The target is NAD(P)H dehydrogenase subunit J from a Dehalococcoidia bacterium.

Target sequence: MTRIVPLDTRTVADRLESALPGSVEAWSPNDIRIRLDRLVEVARFLKTTPGLDFDYLVSVTAVDYYPHFFELVYHLVSMRHHHSLILKVRTPDRERVVVPSLIGVWRSAELQELEIYDLMGLIFAGHPELRRIFLWDEFRGYPLRKDYVEEIIPLPLPAEPAEPLG

Starting minibinder sequence: DDEELEDLLEKIIEIIENGDGHPEGVMSIILTYLLKFRRRHKDDEEIQREVVRLFLEVLKYARNNLDYEEREEFQFFLSQRLVDAYKD

The predicted pose of the binder on its target:
């Protein structure tokens, strides 16, 4: 039985800095945090570089560090080498919440990015059909955010779009 | 419709009672079931309202009662179950 073993984060961070200077913000024994604007190229490097070959995105989640920012957590696995890595990025604040989509790197990102958009309100730039899947487009707010306040008004499902909006 | 809503509530209670003290997993199962149930009844306004109400209650629990590690685990389970929910 082959176990998945965490790849040494210092080693991976060194490889990232060698190939993509300035991409790593911080690392710990458990994870590597990278610059948000380097996310896609880091993801491609991790997927395609011999010896890394992170071909499987197990999950992406978002943590609300209210009131400061959101942090995305990417759980990566190489099925070929049976090793894992946790990659993290932060939004600049809670207002500028655009993150590059990784659907072009791992197809499994599609639904997980929709979940985060729907519940947390992060916008995945480049996602081909960003839409709400648990709630609907007219629903105001993102209920998994720490500062979400429930609407007082009952939540009817709209039969048609609201008329008209300024 | 009333009978379908009672069946929904009974299923949710069953999921909660069968949970082995792992609220992160239990909540992910409930949300996925609610999603499937809503999709099966997409033209039933009463069911849609009740499903959304229950959905928001689960998210309220998660928002107010889980620490950061527990919420990350909840979202992890939800993401895995969501993929399965979209397989036809």
């Amino acid at each position: 039985m082959t176990r998945i073993v965490p790849l040494d984060t210092r080693t991976v961070a060194d490889r990232l800095e060698s190939a993509l200077p300035g991409s790593v913000e911080a690392w710990s024994p458990n994870d590597i945090r990278i610059r948000l604007d380097r996310l896609v190229e880091v993801a491609r490097f991790l997927k395609t570089t011999p010896g890394l070959d992170f071909d499987y995105l197990v999950s992406v989640t978002a943590v609300d560090y209210y009131p400061h920012f959101f942090e995305l957590v990417y759980h990566l696995v190489s099925m070929r080498h049976h090793h894992s890595l946790i990659l993290k990025v932060r939004t600049p604040d809670r207002e500028r919440v655009v993150v590059p989509s990784l659907i072009g790197v791992w197809r499994s990102a599609e639904l997980q990015e929709l979940e985060i958009y729907d519940l947390m309100g992060l916008i995945f730039a480049g996602h081909p059909e960003l839409r709400r899947i648990f709630l609907w487009d007219e629903f105001r707010g993102y209920p998994l955010r720490k500062d979400y306040v429930e609407e007082i008004i009952p939540l009817p499902l709209p039969a048609e779009p609201a008329e008209p909006l300024g | 419709d009333d009978e379908e809503l009672e069946d929904l509530l009974e299923k949710i209670i069953e999921i909660i009672e069968n949970g082995d003290g792992h609220p992160e997993g239990v909540m992910s199962i409930i949300l996925t079931y609610l999603l499937k149930f809503r999709r099966r009844h997409k033209d039933d306004e009463e069911i849609q309202r009740e499903v959304v109400r229950l959905f928001l209650e689960v998210l309220k629990y998660a928002r107010n009662n889980l620490d950061y590690e527990e919420r990350e685990e909840f979202q992890f389970f939800l993401s895995q179950r969501l993929v399965d929910a979209y397989k036809d």

Every structure and binding outcome described here was computed, and none was measured in an experiment.

## Variant 1

R71H+F74A+Q75L+L78V ranked far worse than the starting design. All these swaps fell in binder helix 4, where F74 had rested against target L144, Q75 against target T61 and L144, and L78 against target E115 and F134. Shrinking F74 and L78 may have hollowed out the interface, but the variant could not be placed reliably on the target, leaving the cause open.

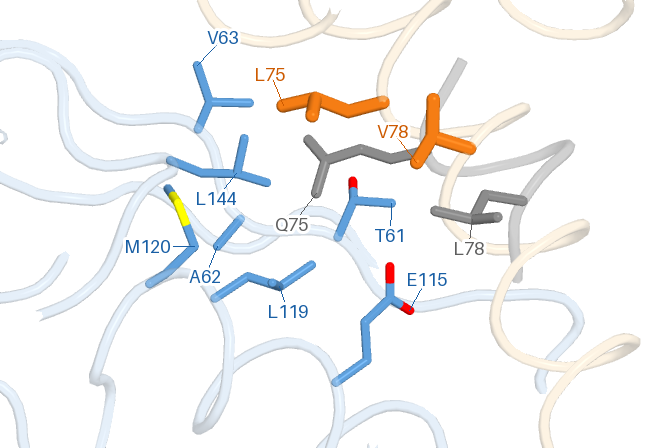
Q75L and L78V near target T61, E115 and L144, with old side chains gray, new ones orange and target residues blue. Only one of the repeated predictions is pictured each time, with dashes for its possible hydrogen bonds; the text goes by what most predictions agree on, which may be fewer bonds.

## Variant 2

L31K+A62Y+Y68L was also predicted to bind far worse. Binder L31 and A62 had only grazed target F134 and L144, respectively, while binder Y68 lay against target V63 and Y65. The swaps put charge and bulk beside hydrophobic residues and removed an aromatic ring. With no trustworthy model of the complex, these effects could not be separated.

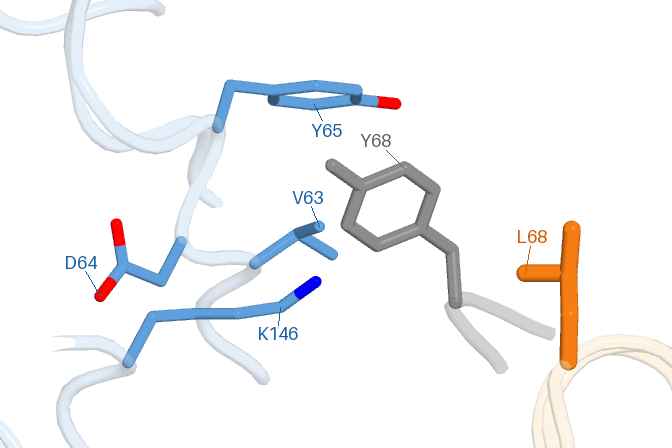
Y68L, overlaid on the earlier design's pose, near target V63, Y65 and K146.

## Variant 3

L35Q alone brought a large predicted loss. The leucine, in binder helix 2, had pressed against target F134, and without it the binding position became uncertain. Glutamine is similar in size, but its amide is costly to bury without hydrogen-bond partners, which suggests that this spot needs a nonpolar side chain.

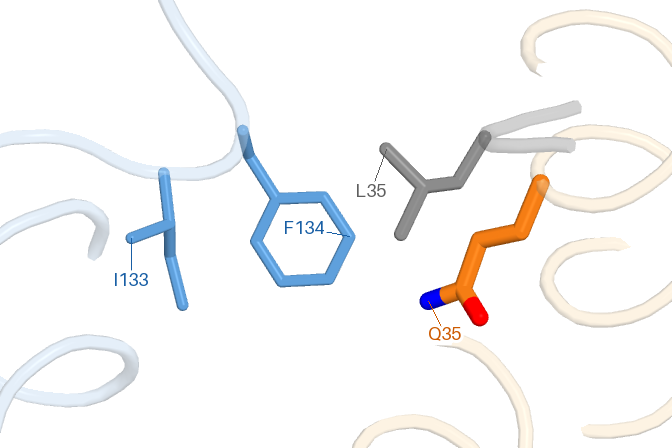
L35Q beside target I133 and F134.

## Variant 4

R38A+F55Y+V83I ranked far worse. Binder R38 had hydrogen-bonded to the backbone of target F134, binder F55 had nestled against target F134 and L135, and binder V83 had brushed target L111. Alanine cannot make that side-chain bond, and tyrosine brings a hydroxyl into a greasy patch. Either might have hurt, though no dependable pose emerged to show it.

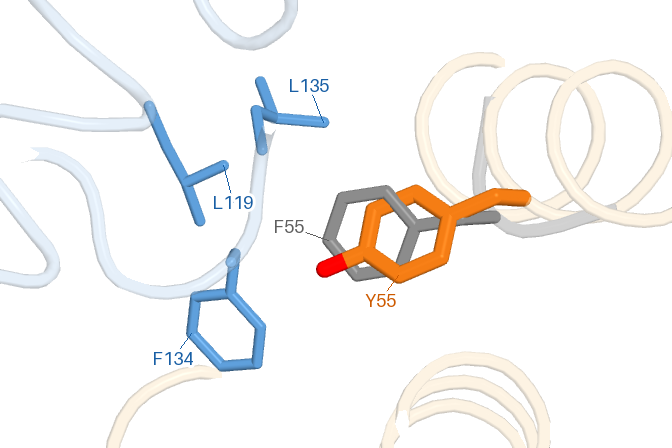
F55Y among target L119, F134 and L135.

## Variant 5

K60A+Y68D+Q75V+R81F was predicted to bind far worse. Binder D68 formed a salt bridge with target K146 but gave up the tyrosine's contact with target V63 and Y65. Binder V75 still met target T61 but no longer reached L144, while binder positions 60 and 81 stayed marginal. The new charge pair apparently could not make up for the lost packing.

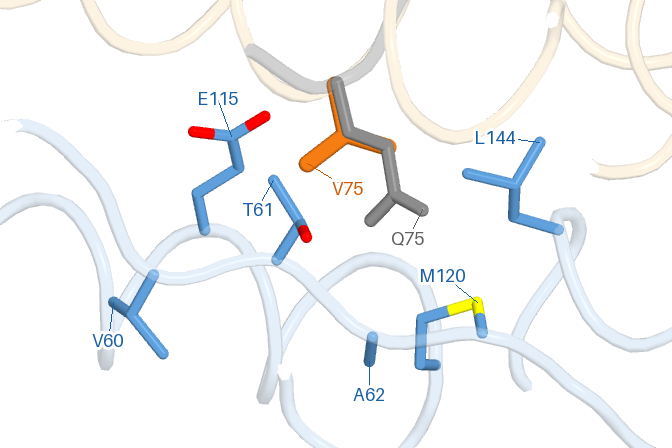
Q75V near target T61, A62, E115 and L144.

## Variant 6

S79G ranked better than the starting design. The serine, in binder helix 4, had sat against target Q112, whereas glycine only skimmed target Q112 and E115. Nearby, binder E72 gained packing against target T61. Glycine usually destabilizes a helix, but removing the side chain may have let this one settle more comfortably onto the target. S79G was carried forward as the running best.

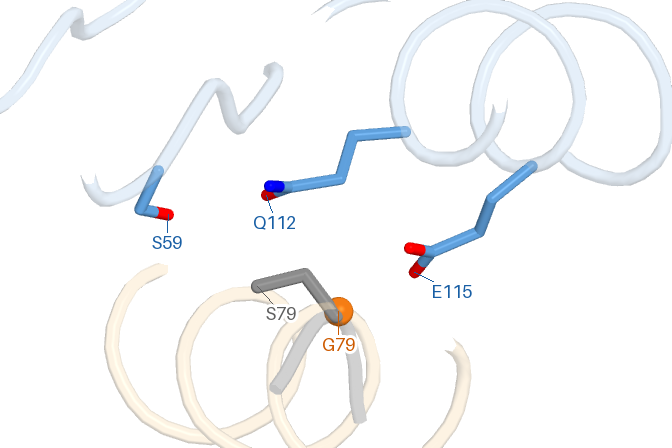
S79G facing target S59, Q112 and E115.

## Variant 7

With R38K+V52Q+V83I, the design was predicted to bind worse than the running best. Binder K38 kept the hydrogen bond to target F134's backbone but lost arginine's reach to A159 and P161. Binder Q52 still lay against target W136, and binder I83 met target Q112.

Elsewhere, binder F55 lost target L119 and L135, and binder R63 traded its bond to target P143 for contact with L144. These changes hint at a shift of helix 3.

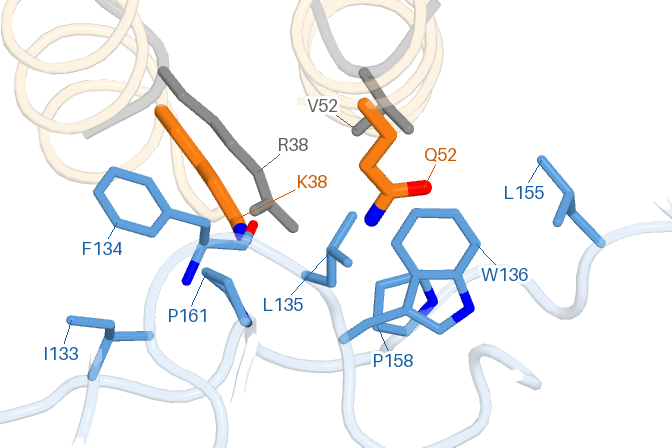
R38K and V52Q near target F134, W136 and P161.

## Variant 8

A large predicted loss followed E45M+K60S+R63Y+V83I, and the binder had no convincing placement. In helix 3, K60 had formed a salt bridge with target E150. Binder R63 had hydrogen-bonded to target P143 and K146 while lying along R145 and Y148. Tyrosine lacks arginine's flexibility and charge, making R63Y a plausible culprit, although it was not tested alone.

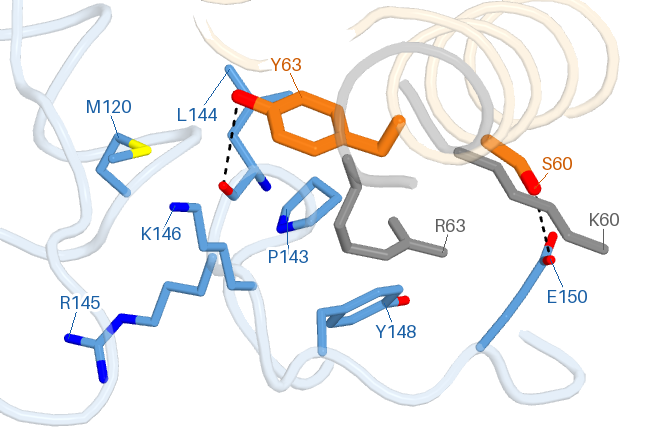
R63Y and K60S near target P143, K146, Y148 and E150.

## Variant 9

E45T+L82V+Y86F ranked about level with the running best and was not kept. In helix 4, the smaller V82 held on to target F134 but lost E115 and I133. Binder F86 picked up target I133 while retaining L111 and P164, and binder T45 just reached target L157. The phenylalanine may have compensated for the shorter valine.

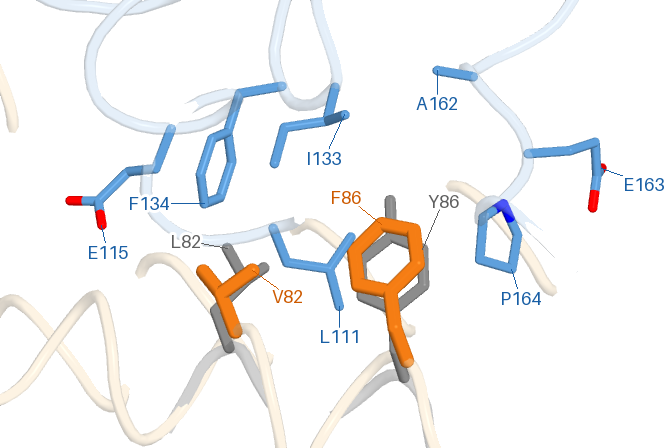
Y86F and L82V near target L111, I133, F134 and P164.

## Variant 10

V52T+R63I+Y68F+Q75R was predicted to bind far worse, and its docking was unresolved. Isoleucine could not reproduce the side-chain hydrogen bonding of binder R63. Binder Q75, which had bonded to the backbone of target A62 between T61 and L144, became longer and charged. The milder swaps altered residues facing target W136 and Y65, so any of these sites could have contributed.

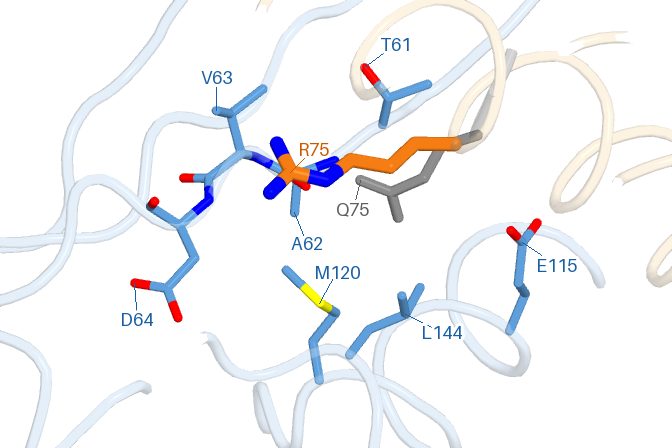
Q75R, overlaid on the earlier design's pose, near target T61, A62, E115 and L144.

## Variant 11

F55L+K60L+Y68L+F76W ranked worse. Binder L55 kept target F134 but lost L119 and L135, binder L68 lost target Y65, and binder W76 lost target H75. Binder L60 gained target Y148 but could not form the salt bridge to E150.

Hydrogen bonds changed too: binder R63 bonded to target Y148 instead of P143 and K146, and binder E72 lost its bond to target T61. The original aromatic residues probably fitted these surfaces better.

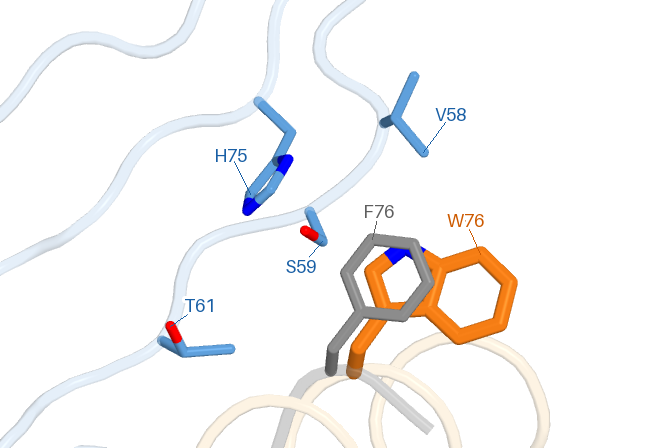
F76W against target V58, S59 and H75.

## Variant 12

R38K+N64D+R71V gave a predicted gain. Binder R71 had sat close to target K146, another positive charge, and valine removed that pairing while lightly touching target A62. Binder K38 lost arginine's backbone hydrogen bonds, D64 made no lasting contact, and binder R49 gained target P156.

Relief of repulsion is a reasonable explanation, though no variant isolated it, and R71H had been part of a large loss in variant 1. All three swaps joined S79G in the running best.

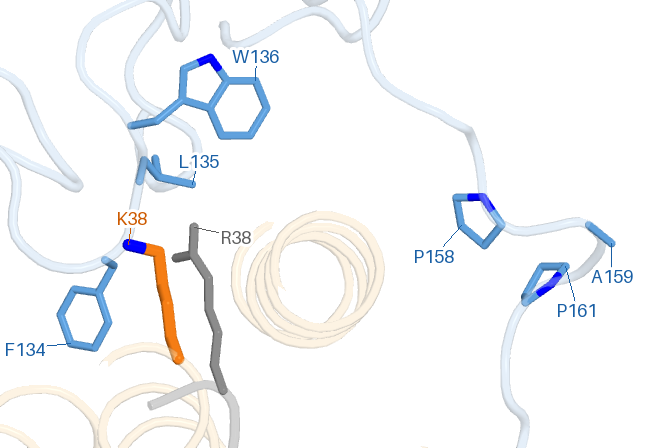
R38K near target F134, L135, A159 and P161.

## Variant 13

R49W+F74Y+Q80K ranked far worse than the new running best. Binder R49 had leaned on target P156, binder F74 on target L144, and binder Q80 had hydrogen-bonded to the backbone of target V58. A bulky indole, an added hydroxyl or the loss of the amide could each have disturbed the fit, but the modelled complex was too uncertain to say which.

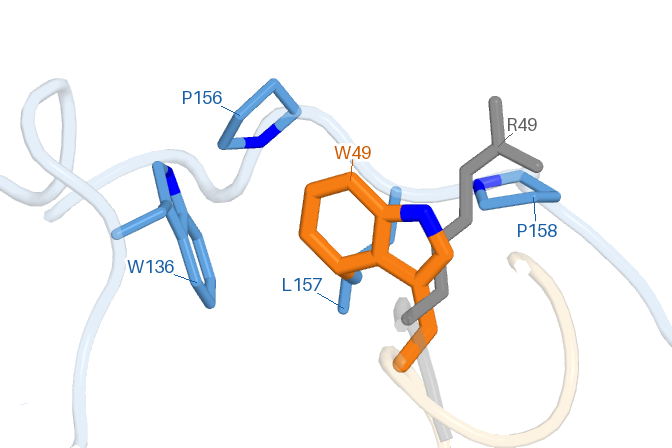
R49W near target W136, P156 and L157.

## Variant 14

V58T+L66A+F74R produced a large predicted loss. Binder V58 had made no persistent contact with the target, and the binder's loop residue L66 had only brushed target K146. F74R put a charge where a ring had met target L144. No reliable pose was found, but alanine, tyrosine and arginine at position 74 had now all accompanied large losses, suggesting a preference for phenylalanine.

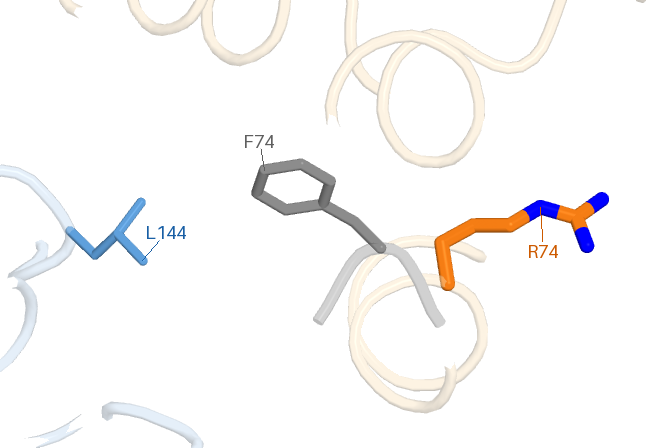
F74R beside target L144.

## Variant 15

E10K+D43E+E45R+N65E was predicted to bind better. Of the new residues, only R45, in helix 3, engaged the target, lying against L157 and E160. Binder R49 gained target L155, while binder F74 lost target L144, so that contact was evidently dispensable.

Arginine's long chain and positive charge should suit a leucine and a glutamate, but the other swaps may also have helped. All four entered the running best.

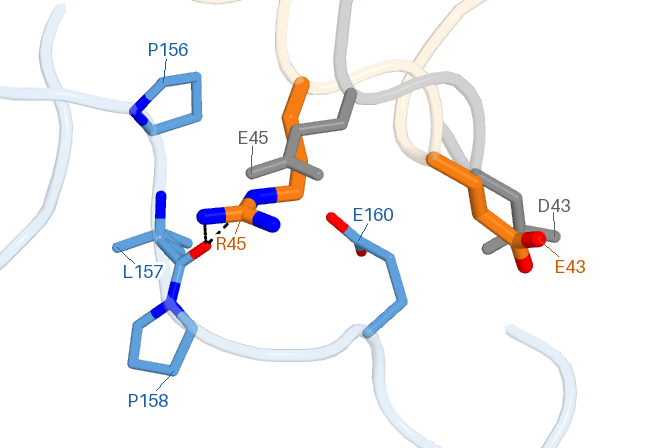
E45R and D43E, with target P156, L157, P158 and E160.

## Variant 16

V52Q+L59V+V83I ranked worse. Binder V59 kept target P143 but exchanged L119 for L144, while binder Q52 stayed on target W136 and I83 met target Q112. Binder K38 and F55 regained contacts, yet R63 lost target P143 and Y148, and binder E72 lost target V73.

Variant 7 had shared V52Q+V83I and also lost the bond from binder R63 to target P143. One or both swaps may therefore disturb how the helices sit.

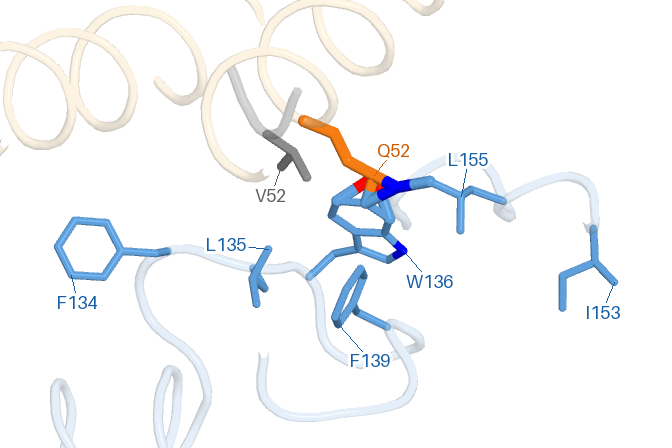
V52Q near target L135, W136 and F139.

## Variant 17

For R49A+L56I+K60F+L78P, the predicted loss was large and the binding position unclear. Binder R49 had touched target L155, binder L56 had rested on target F139 and P143, and binder K60 had grazed target E150. Proline replaced the leucine facing target E115 and F134. Because proline interrupts backbone hydrogen bonding, it may have distorted helix 4, though the other swaps remain suspects.

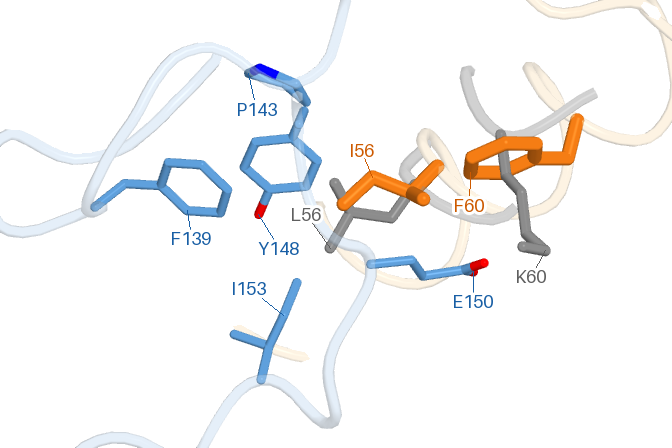
L56I and K60F near target F139, P143, Y148 and E150.

## Variant 18

L31A+A62V+E72N left predicted binding essentially unchanged and was not kept. Binder N72 preserved the hydrogen bond to target T61 but lost the one to H75, along with glutamate's packing. Meanwhile, binder V62 settled against target L144, as did R63, and binder F55 regained target L119 and L135. Binder position 31 remained peripheral. The added hydrophobic contact may have offset the shorter reach of N72.

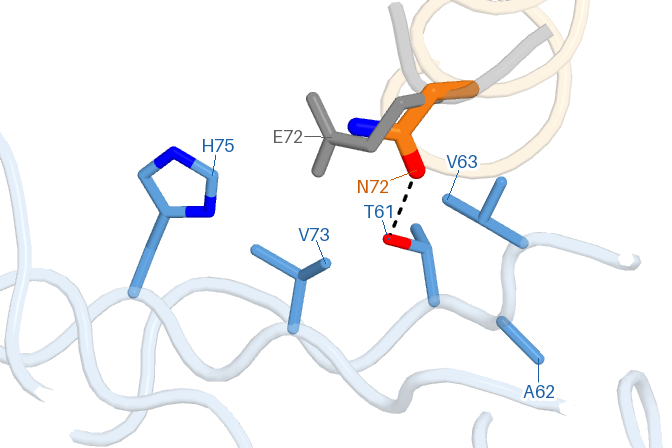
E72N near target T61, V63, V73 and H75.

## The final design

The overall best was variant 15, carrying E10K+R38K+D43E+E45R+N64D+N65E+R71V+S79G. It ranked far better than the start, and its interface was predicted with confidence.

Final sequence: DDEELEDLLKKIIEIIENGDGHPEGVMSIILTYLLKFKRRHKEDREIQREVVRLFLEVLKYARDELDYEEVEEFQFFLGQRLVDAYKD

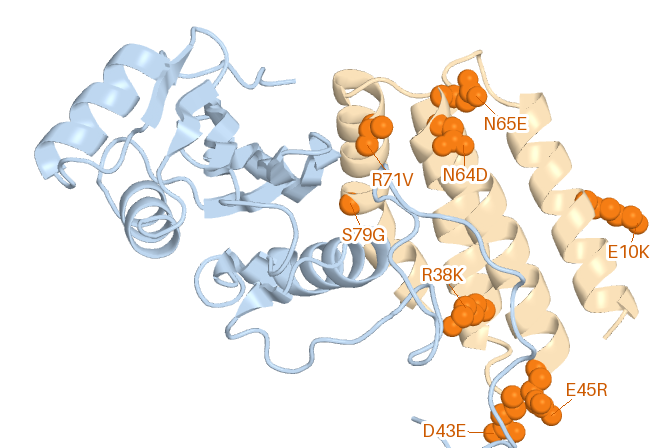
The whole final complex, with the target pale blue, the binder pale orange and side chains that differ from the start as orange spheres.

## What the predictions favor

The predictions favor nonpolar cover for target F134, supplied by binder L35, F55, L78 and L82. The evidence is clearest at position 35, where a polar swap alone caused a large predicted loss. Binder V52, L56 and L59 extend this hydrophobic surface over target W136, F139, P143 and L119. On the target's strands and adjoining loop, the predictions favor aromatic residues, with binder Y68 against target V63 and Y65, and binder F76 against target V58, S59 and H75.

Long polar side chains supply the hydrogen bonds: binder R63 along the target's P143 to E150 loop, and binder Q75 at target A62 and E115. Binder E72 bonds to target T61 and H75, though asparagine was tolerated alongside other swaps. Glycine at binder position 79 was the only gain traced to a single swap. An uncharged residue at 71, near target K146, and arginine at 45, near target L157 and E160, appear favorable but were tested only in groups.

The predictions argue against polar residues at binder positions 35 and 52, proline within helix 4, and replacing F55, R63, Y68, F74 or Q75. Apart from position 35, these cautions rest on combined swaps and remain tentative.